The starting design was a 123-residue nanobody (VHH) with no reliably predicted position on its target, a DUF2237 domain-containing protein from Dothideomycetes. Nothing was measured here: all structures and outcomes were computed.

Target sequence: MSKSLNVLKQPLALHSTSPMTGYLRTGYCEVPASDFGNHSIAAEVTEEFLDFSARQGNDLRPIPGMKGGCKWCLCASRWLEAFQAKDREPAGEKIVPKVWLGATNEKALGKVRLEDLRGFAVDGDKQ

Starting design: QVQLVESGGGLAKPGGSLRLSCVATGTLSRIHAMGWYRQAPGKDRELVAEIFRGGLEVYADSVKGRFTISRDDAKNAVYLQMSDLKSEDTAVYYCNIEDAIRGGGEDEMEPYWGQGTRVTVSS

Computed backbone of the complex, before any changes:
């Protein structure tokens, strides 16, 4: 059986079990065919993202335990929305969730460029 | 149930213009984003332009300054004004609408795709 690959074309890593995240609620950002929303981005949200995304109609706060610092498998389009808005928003780059490249499903690349993800990566952005 | 009807493709000369239109029929909950992707022969489908509900516009680098996206929320329509067309713009252009569907304590996203409309730019 093959495992899903991350955006670095390596085996997909676990993102979070507290909260239990992922479309399939396995803690992995798996993107099966039934996940039309493409919940591929292994994110750590900020309070600024939660506020921004709520204004855009994506209020995640009803999820138990959801607050700034929480890890979540985020819809790729919602990450892109925040990324593109950062220069227009008062909170700036704080609205863009940090990401783990090792836990971000390769299907994110259909929506977001790897170099843009690298700019917010926790697990590879030292160069 | 939801159907996207594309129009406006066709043949153009380099430097010419075309306007693509896409109208959604059926019931949509809350449109998150509307946009255009293209696929040239032998290449992967790529994002051309997208406009979010809040008005943010995203363009591929190759089309910035030449293409303009717009939307008409009353008609559930998205438009792509293509100017200064180049041979490398030759592709099948697909309309995409992402509908944000609320459920279960998190939003869901439902993508819809058109059948594609062909744009050919040749001298």
């Amino acid at each position: 059986m093959s495992k899903s690959l991350n955006v670095l074309k390596q085996p997909l890593a676990l993102h979070s079990t507290s909260p239990m995240t992922g479309y399939l609620r396995t803690g992995y950002c798996e993107v099966p065919a039934s996940d039309f929303g493409n919940h591929s981005i292994a994110a750590e949200v900020t309070e600024e993202f939660l506020d921004f995304s709520a204004r855009q109609g994506n209020d995640l706060r009803p999820i138990p335990g959801m607050k700034g610092g929480c890890k979540w498998c985020l819809c790729a389009s919602r990450w892109l929305e925040a990324f593109q808005a950062k220069d227009r928003e008062p909170a700036g780059e704080k609205i863009v969730p940090k990401v783990w490249l090792g836990a971000t499903n390769e299907k994110a690349l259909g929506k977001v460029r790897l170099e843009d993800l690298r700019g917010f990566a926790v697990d590879g952005d030292k160069q | 149930q939801v159907q996207l009807v594309e129009s406006g493709g066709g043949l153009a000369k380099p430097g010419g213009s075309l306007r693509l239109s896409c109208v959604a029929t059926g019931t949509l909950s809350r449109i998150h984003a509307m946009g255009w992707y293209r696929q040239a022969p032998g290449k992967d489908r790529e994002l051309v332009a997208e406009i979010f509900r809040g008005g943010l516009e995203v363009y591929a680098d190759s089309v910035k300054g030449r293409f303009t996206i717009s939307r008409d929320d009353a008609k559930n329509a998205v438009y792509l004004q293509m100017s200064d067309l180049k041979s490398e713009d030759t592709a099948v252009y697909y309309c995409n609408i992402e509908d944000a569907i609320r459920g279960g304590g998190e939003d869901e996203m439902e993508p819809y795709w058109g059948q594609g409309t062909r744009v050919t730019v040749s001298s």

Residues are numbered sequentially along each chain, not by an antibody scheme. Each variant was made from the working design, the best binder up to that point.

H to K at position 32 in CDR1 was combined with R to P at position 53 in CDR2, and the binder was predicted to grip the target worse. Neither it nor the starting design had a dependable pose, so no contact could explain the result.

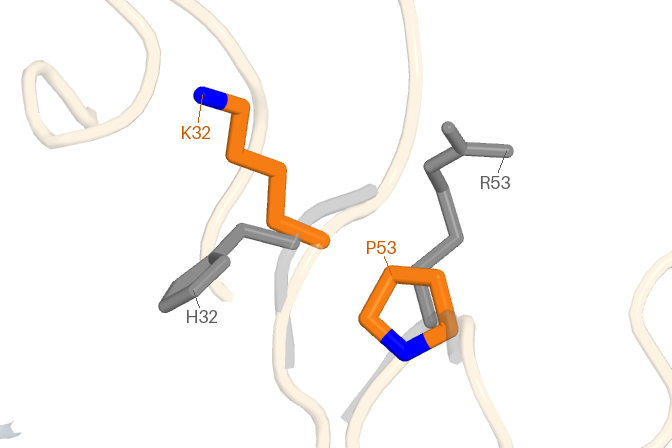
H to K at position 32 and R to P at position 53, with the old binder laid onto the new pose; close-ups show old side chains in gray, new ones in orange and target residues in blue, though none is near enough here. In every panel, a dashed line is a polar contact in that particular model; the description keeps to bonds found in a majority of the models.

The computed effect on binding of G to S at position 54 with L to T at position 56, both in CDR2, was negative. Placement remained uncertain, leaving the cause open, and the starting design was retained.

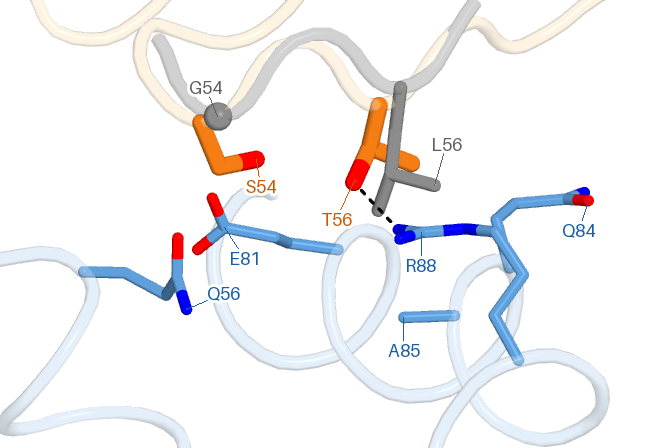
G to S at position 54 and L to T at position 56, with target Q56, E81, Q84, A85 and R88.

With G to A at position 105 in CDR3, predicted binding was stronger than for the working design. The binder now had a defined pose, in which A105 rested against target I63. The added methyl group may have supplied a hydrophobic contact while restricting a flexible run of glycines. This became the working design.

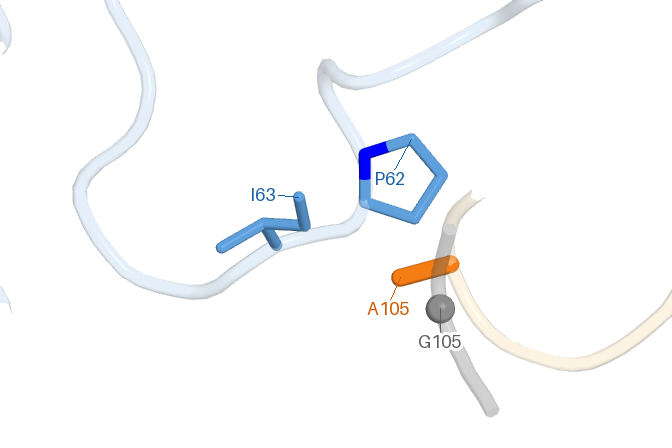
G to A at position 105, with target P62 and I63.

After E to D at position 98 and R to T at position 102 in CDR3, the binder was expected to hold the target more loosely than the working design. Binder E98 had made a hydrogen bond to target S77 and a salt bridge to target K111, while R102 had no consistent partner. The variant could not be placed reliably. Aspartate may have been too short to reach, although the mutations were not separated.

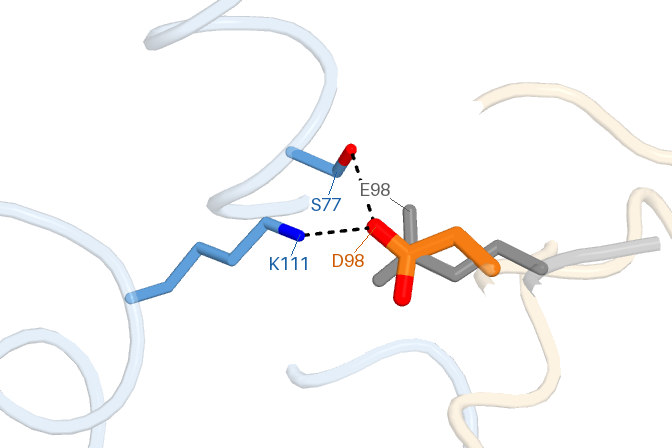
E to D at position 98, with target S77 and K111.

With F to I at position 52 and L to W at position 56 in CDR2, the modelled grip was far worse. Binder F52 had lain against target L80 and E81, and L56 against target Q84, A85 and R88. Reshaping both side chains probably spoiled the fit along this helical surface, and the pose became uncertain.

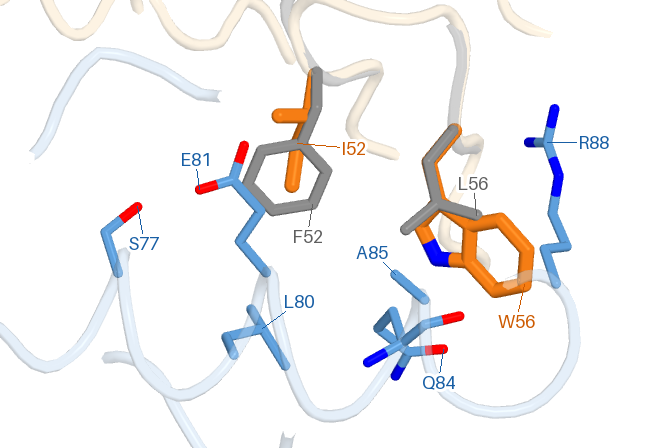
F to I at position 52 and L to W at position 56, laid onto the earlier pose, with target L80, E81, Q84, A85 and R88.

The predicted effect of H to N at position 32 was strongly negative. Binder H32 had hydrogen bonded to target S77 and R78 and pressed against R78 and E81; with asparagine, no clear pose emerged. An amide can form hydrogen bonds too, so the reach and flat face of the histidine ring probably mattered.

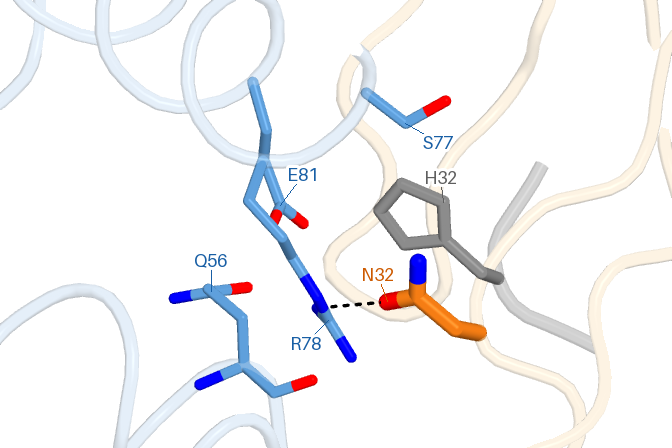
H to N at position 32, with target Q56, S77, R78 and E81.

With M to V at position 109 in CDR3, computed binding was weaker than for the working design. Methionine had fitted against target G37, C75 and R78, whereas the variant had no settled placement. Short, branched valine likely could not follow the same contour.

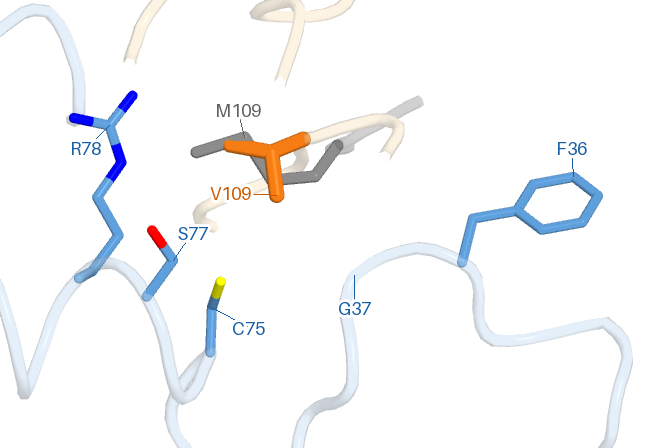
M to V at position 109, with target F36, G37, C75, S77 and R78.

After E to Q at position 106 in CDR3, the binder was predicted to hold on about as tightly as the working design. Glutamate had hydrogen bonded to target W72, while glutamine only grazed target R25. Neither that bond nor the charge seemed essential in this setting. The working design kept E106.

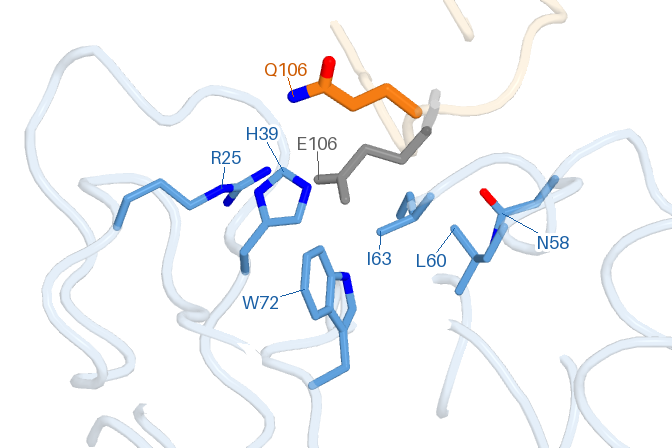
E to Q at position 106, with target R25, H39, N58, L60, I63 and W72.

With L to I at position 56, the binder was expected to grip better. Isoleucine kept leucine's contacts with target Q84 and A85 but exchanged R88 for the target's own F52, an aromatic neighbor that plausibly suited a hydrophobic side chain better. The gain came even though binder R30 now lay near the similarly charged target R78. The mutation was carried forward.

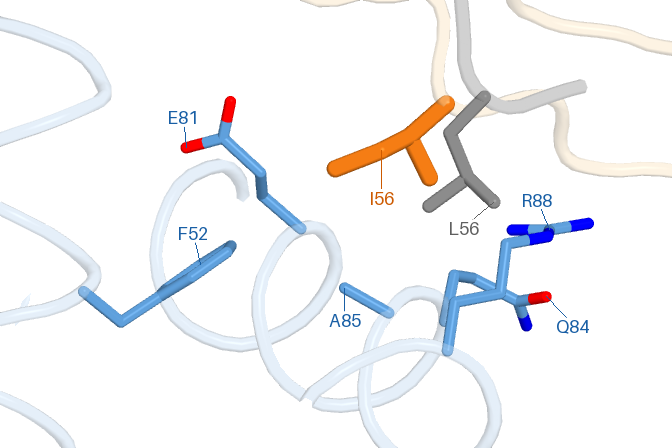
L to I at position 56, with target F52, E81, Q84, A85 and R88.

The modelled effect of P to W at position 111 in CDR3 was negative. Proline had leaned on target F36, and tryptophan instead hydrogen bonded to that residue's backbone. The backbones of binder G104 and A105 gained hydrogen bonds to target N58 and R25, respectively, and binder R30 was no longer close to target R78. These apparently helpful changes did not explain the loss.

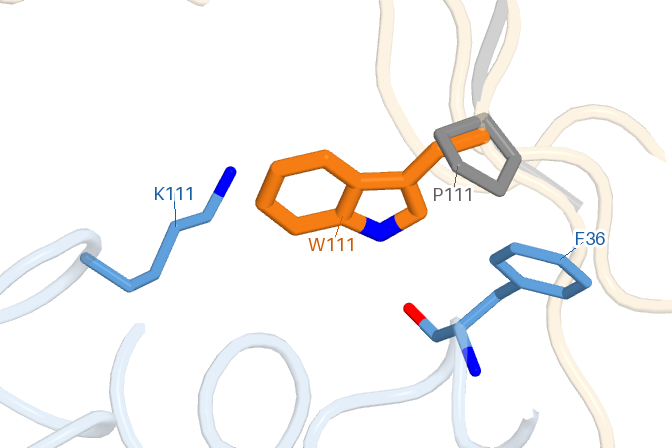
P to W at position 111, with target F36 and K111.

With F to A at position 52, predicted binding was far weaker than for the working design. The ring that had covered target L80 and E81 was gone, and so was any trustworthy pose. This single mutation pointed to binder F52 as an anchor that a methyl group could not replace.

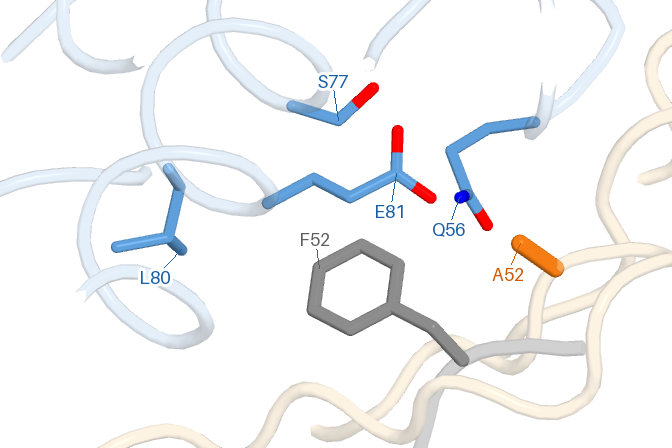
F to A at position 52, with target Q56, S77, L80 and E81.

After P to F at position 111, the computed hold was far looser than the working design's. Proline's contact with target F36 gave way to an unresolved placement. As with tryptophan, a bulky ring may have been hard to accommodate, though size alone did not explain why phenylalanine cost more.

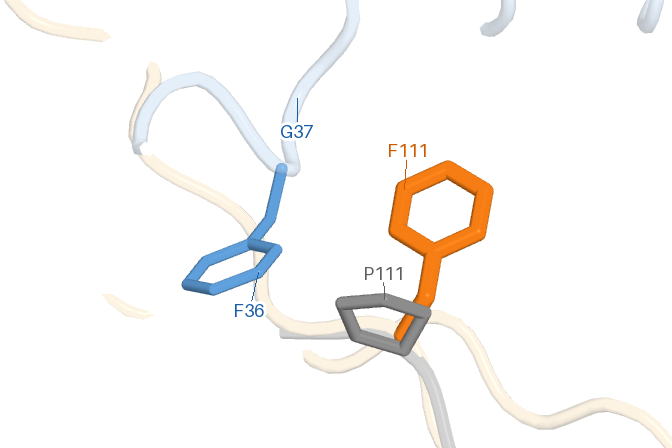
P to F at position 111, with target F36 and G37.

The predicted effect of E to V at position 57 in CDR2 was neutral. Glutamate had only brushed target Q84, and valine made similarly faint contact with target Q84 and R88. The side chain appeared peripheral, and the mutation was not kept.

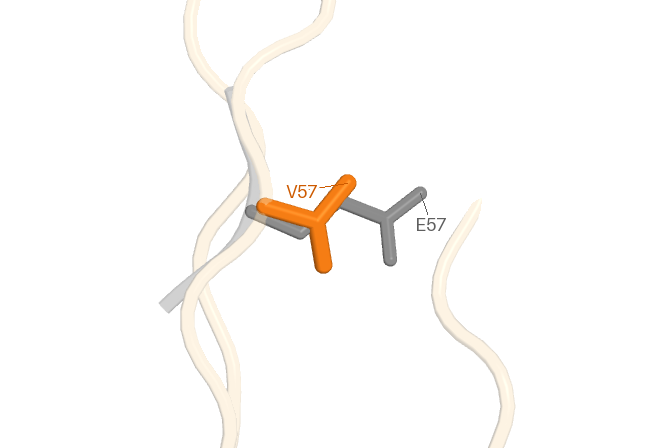
E to V at position 57, with no target residue close enough to draw.

With G to T at position 54, the binder was modelled as gripping far worse. Glycine had made only glancing contact with target Q56, yet the variant lost its defined pose. The loop may have needed a backbone shape favored by glycine, or lacked room for a branched side chain.

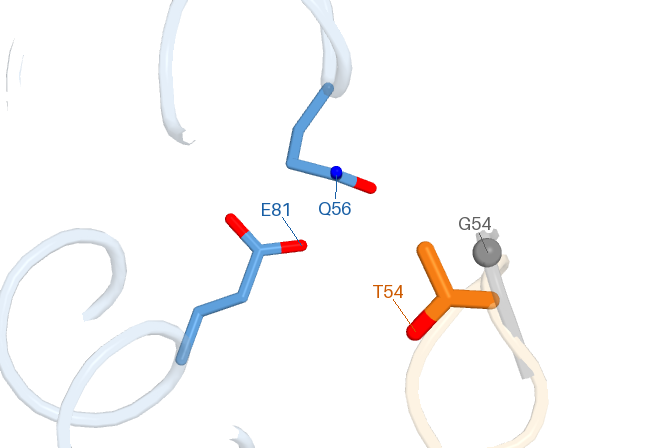
G to T at position 54, with target Q56 and E81.

With F to M at position 52 and V to I at position 58 in CDR2, binding was expected to be far weaker than for the working design. Binder F52 had contacted target L80 and E81, and V58 target L80 and Q84; the variant's placement was unclear. The result fitted the other losses on replacing F52, suggesting that hydrophobicity without the ring was insufficient, but position 58 may have contributed.

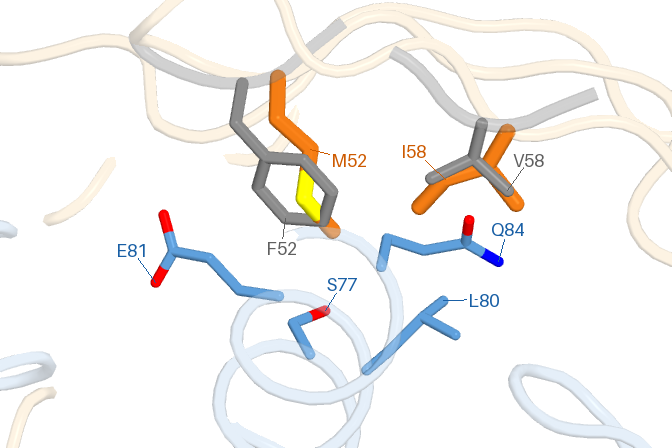
F to M at position 52 and V to I at position 58, with target S77, L80, E81 and Q84.

After P to G at position 111, the binder was predicted to hold on more tightly than the working design. Contact with target F36 became marginal, but binder F52 gained packing against target S77. A smaller, more flexible residue may have let the binder settle better against the helix. The mutation joined the working design.

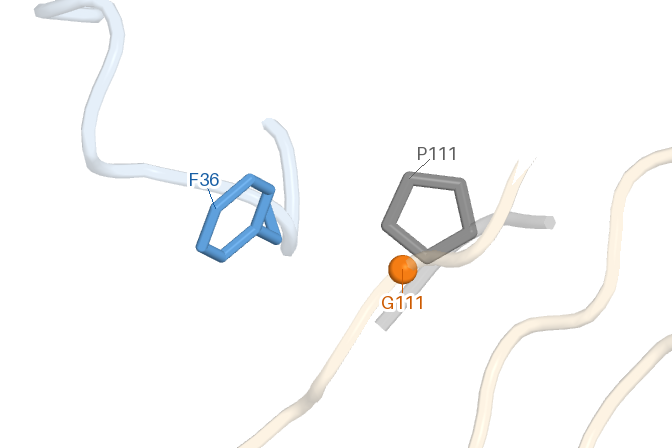
P to G at position 111, with target F36.

With E to Q at position 106 and G to I at position 111, the computed grip was worse. E106, by then in a salt bridge with target R25, gave way to a glutamine that skimmed target Y23, R25, H39, L60 and W72. Isoleucine restored packing against target F36, while binder F52 lost target S77. Earlier variants made bulk at position 111 a plausible cause, but the lost salt bridge could also have mattered.

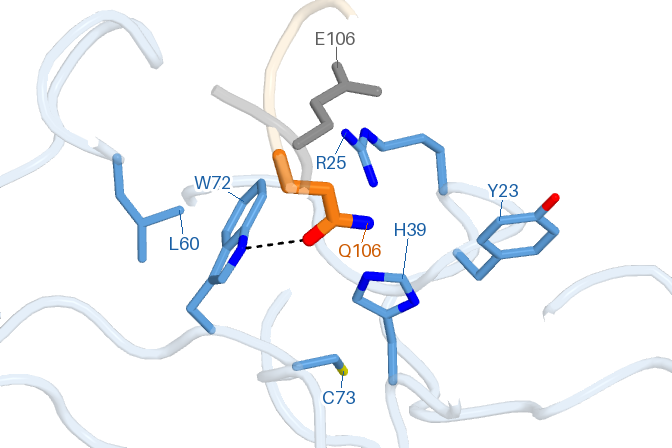
E to Q at position 106, with target Y23, R25, H39, L60, W72 and C73.

The predicted effect of G to S at position 55 with E to T at position 57 in CDR2 was positive. Binder G55 had lacked a steady partner, whereas the S55 backbone hydrogen bonded to target R88. T57, like glutamate, only brushed target Q84. The backbones of binder R53 and G54 gained hydrogen bonds to target Q56 and R88, respectively, and binder H32 picked up packing against target E81. The pair may have adjusted the loop's shape, though neither mutation could be credited alone. Both were kept.

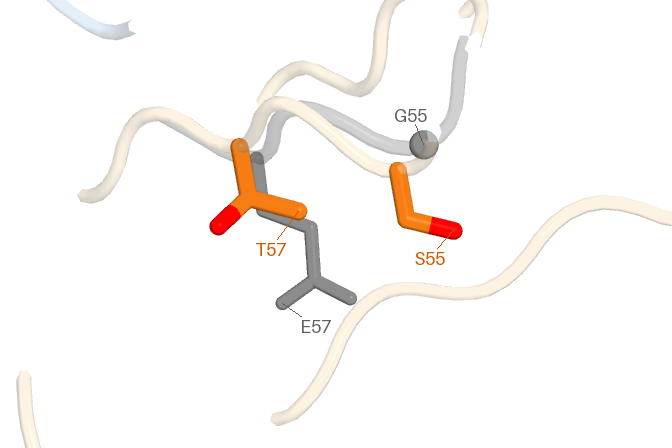
G to S at position 55 and E to T at position 57, with no target residue close enough to draw.

That variant was the best design overall: QVQLVESGGGLAKPGGSLRLSCVATGTLSRIHAMGWYRQAPGKDRELVAEIFRGSITVYADSVKGRFTISRDDAKNAVYLQMSDLKSEDTAVYYCNIEDAIRGGAEDEMEGYWGQGTRVTVSS

It carried G to S at position 55, L to I at position 56, E to T at position 57, G to A at position 105 and P to G at position 111. Its predicted binding was far better than the starting design's, and its interface was modelled with confidence.

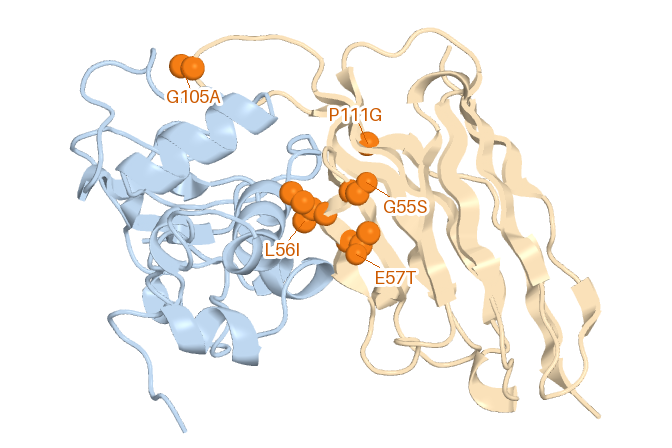
The whole final complex, with the target in pale blue, the binder in pale orange and side chains that differ from the start as orange spheres.

The predictions favored a binder that fitted closely along the target's helical surface from S77 to R88. That meant histidine at binder position 32, for hydrogen bonds to target S77 and R78, and phenylalanine at 52, against target S77, L80 and E81. Beside them, isoleucine at 56 met target F52, Q84 and A85, and valine at 58 met target L80 and Q84. Glycine at 54, with serine at 55 and threonine at 57, accompanied a CDR2 backbone that bonded to target Q56 and R88.

Around this core, the favored design answered the target's positive charges with acidic side chains: binder E50 and E98 paired with target K111, D61 with target R113, D107 with target R78, and E106 with target R25. Binder Y37 also hydrogen bonded to target K111. Of these binder residues, only E106 was mutated alone, with little effect before its salt bridge appeared, so their individual worth remained uncertain. In CDR3, the predictions preferred alanine at 105 against target I63, methionine at 109 against target G37, and glycine at 111.

The predictions argued against replacing the rings at binder positions 32 and 52, putting threonine at 54, shortening 109 to valine, or adding bulk at 111. They favored small adjustments of shape and flexibility that left the central contacts intact.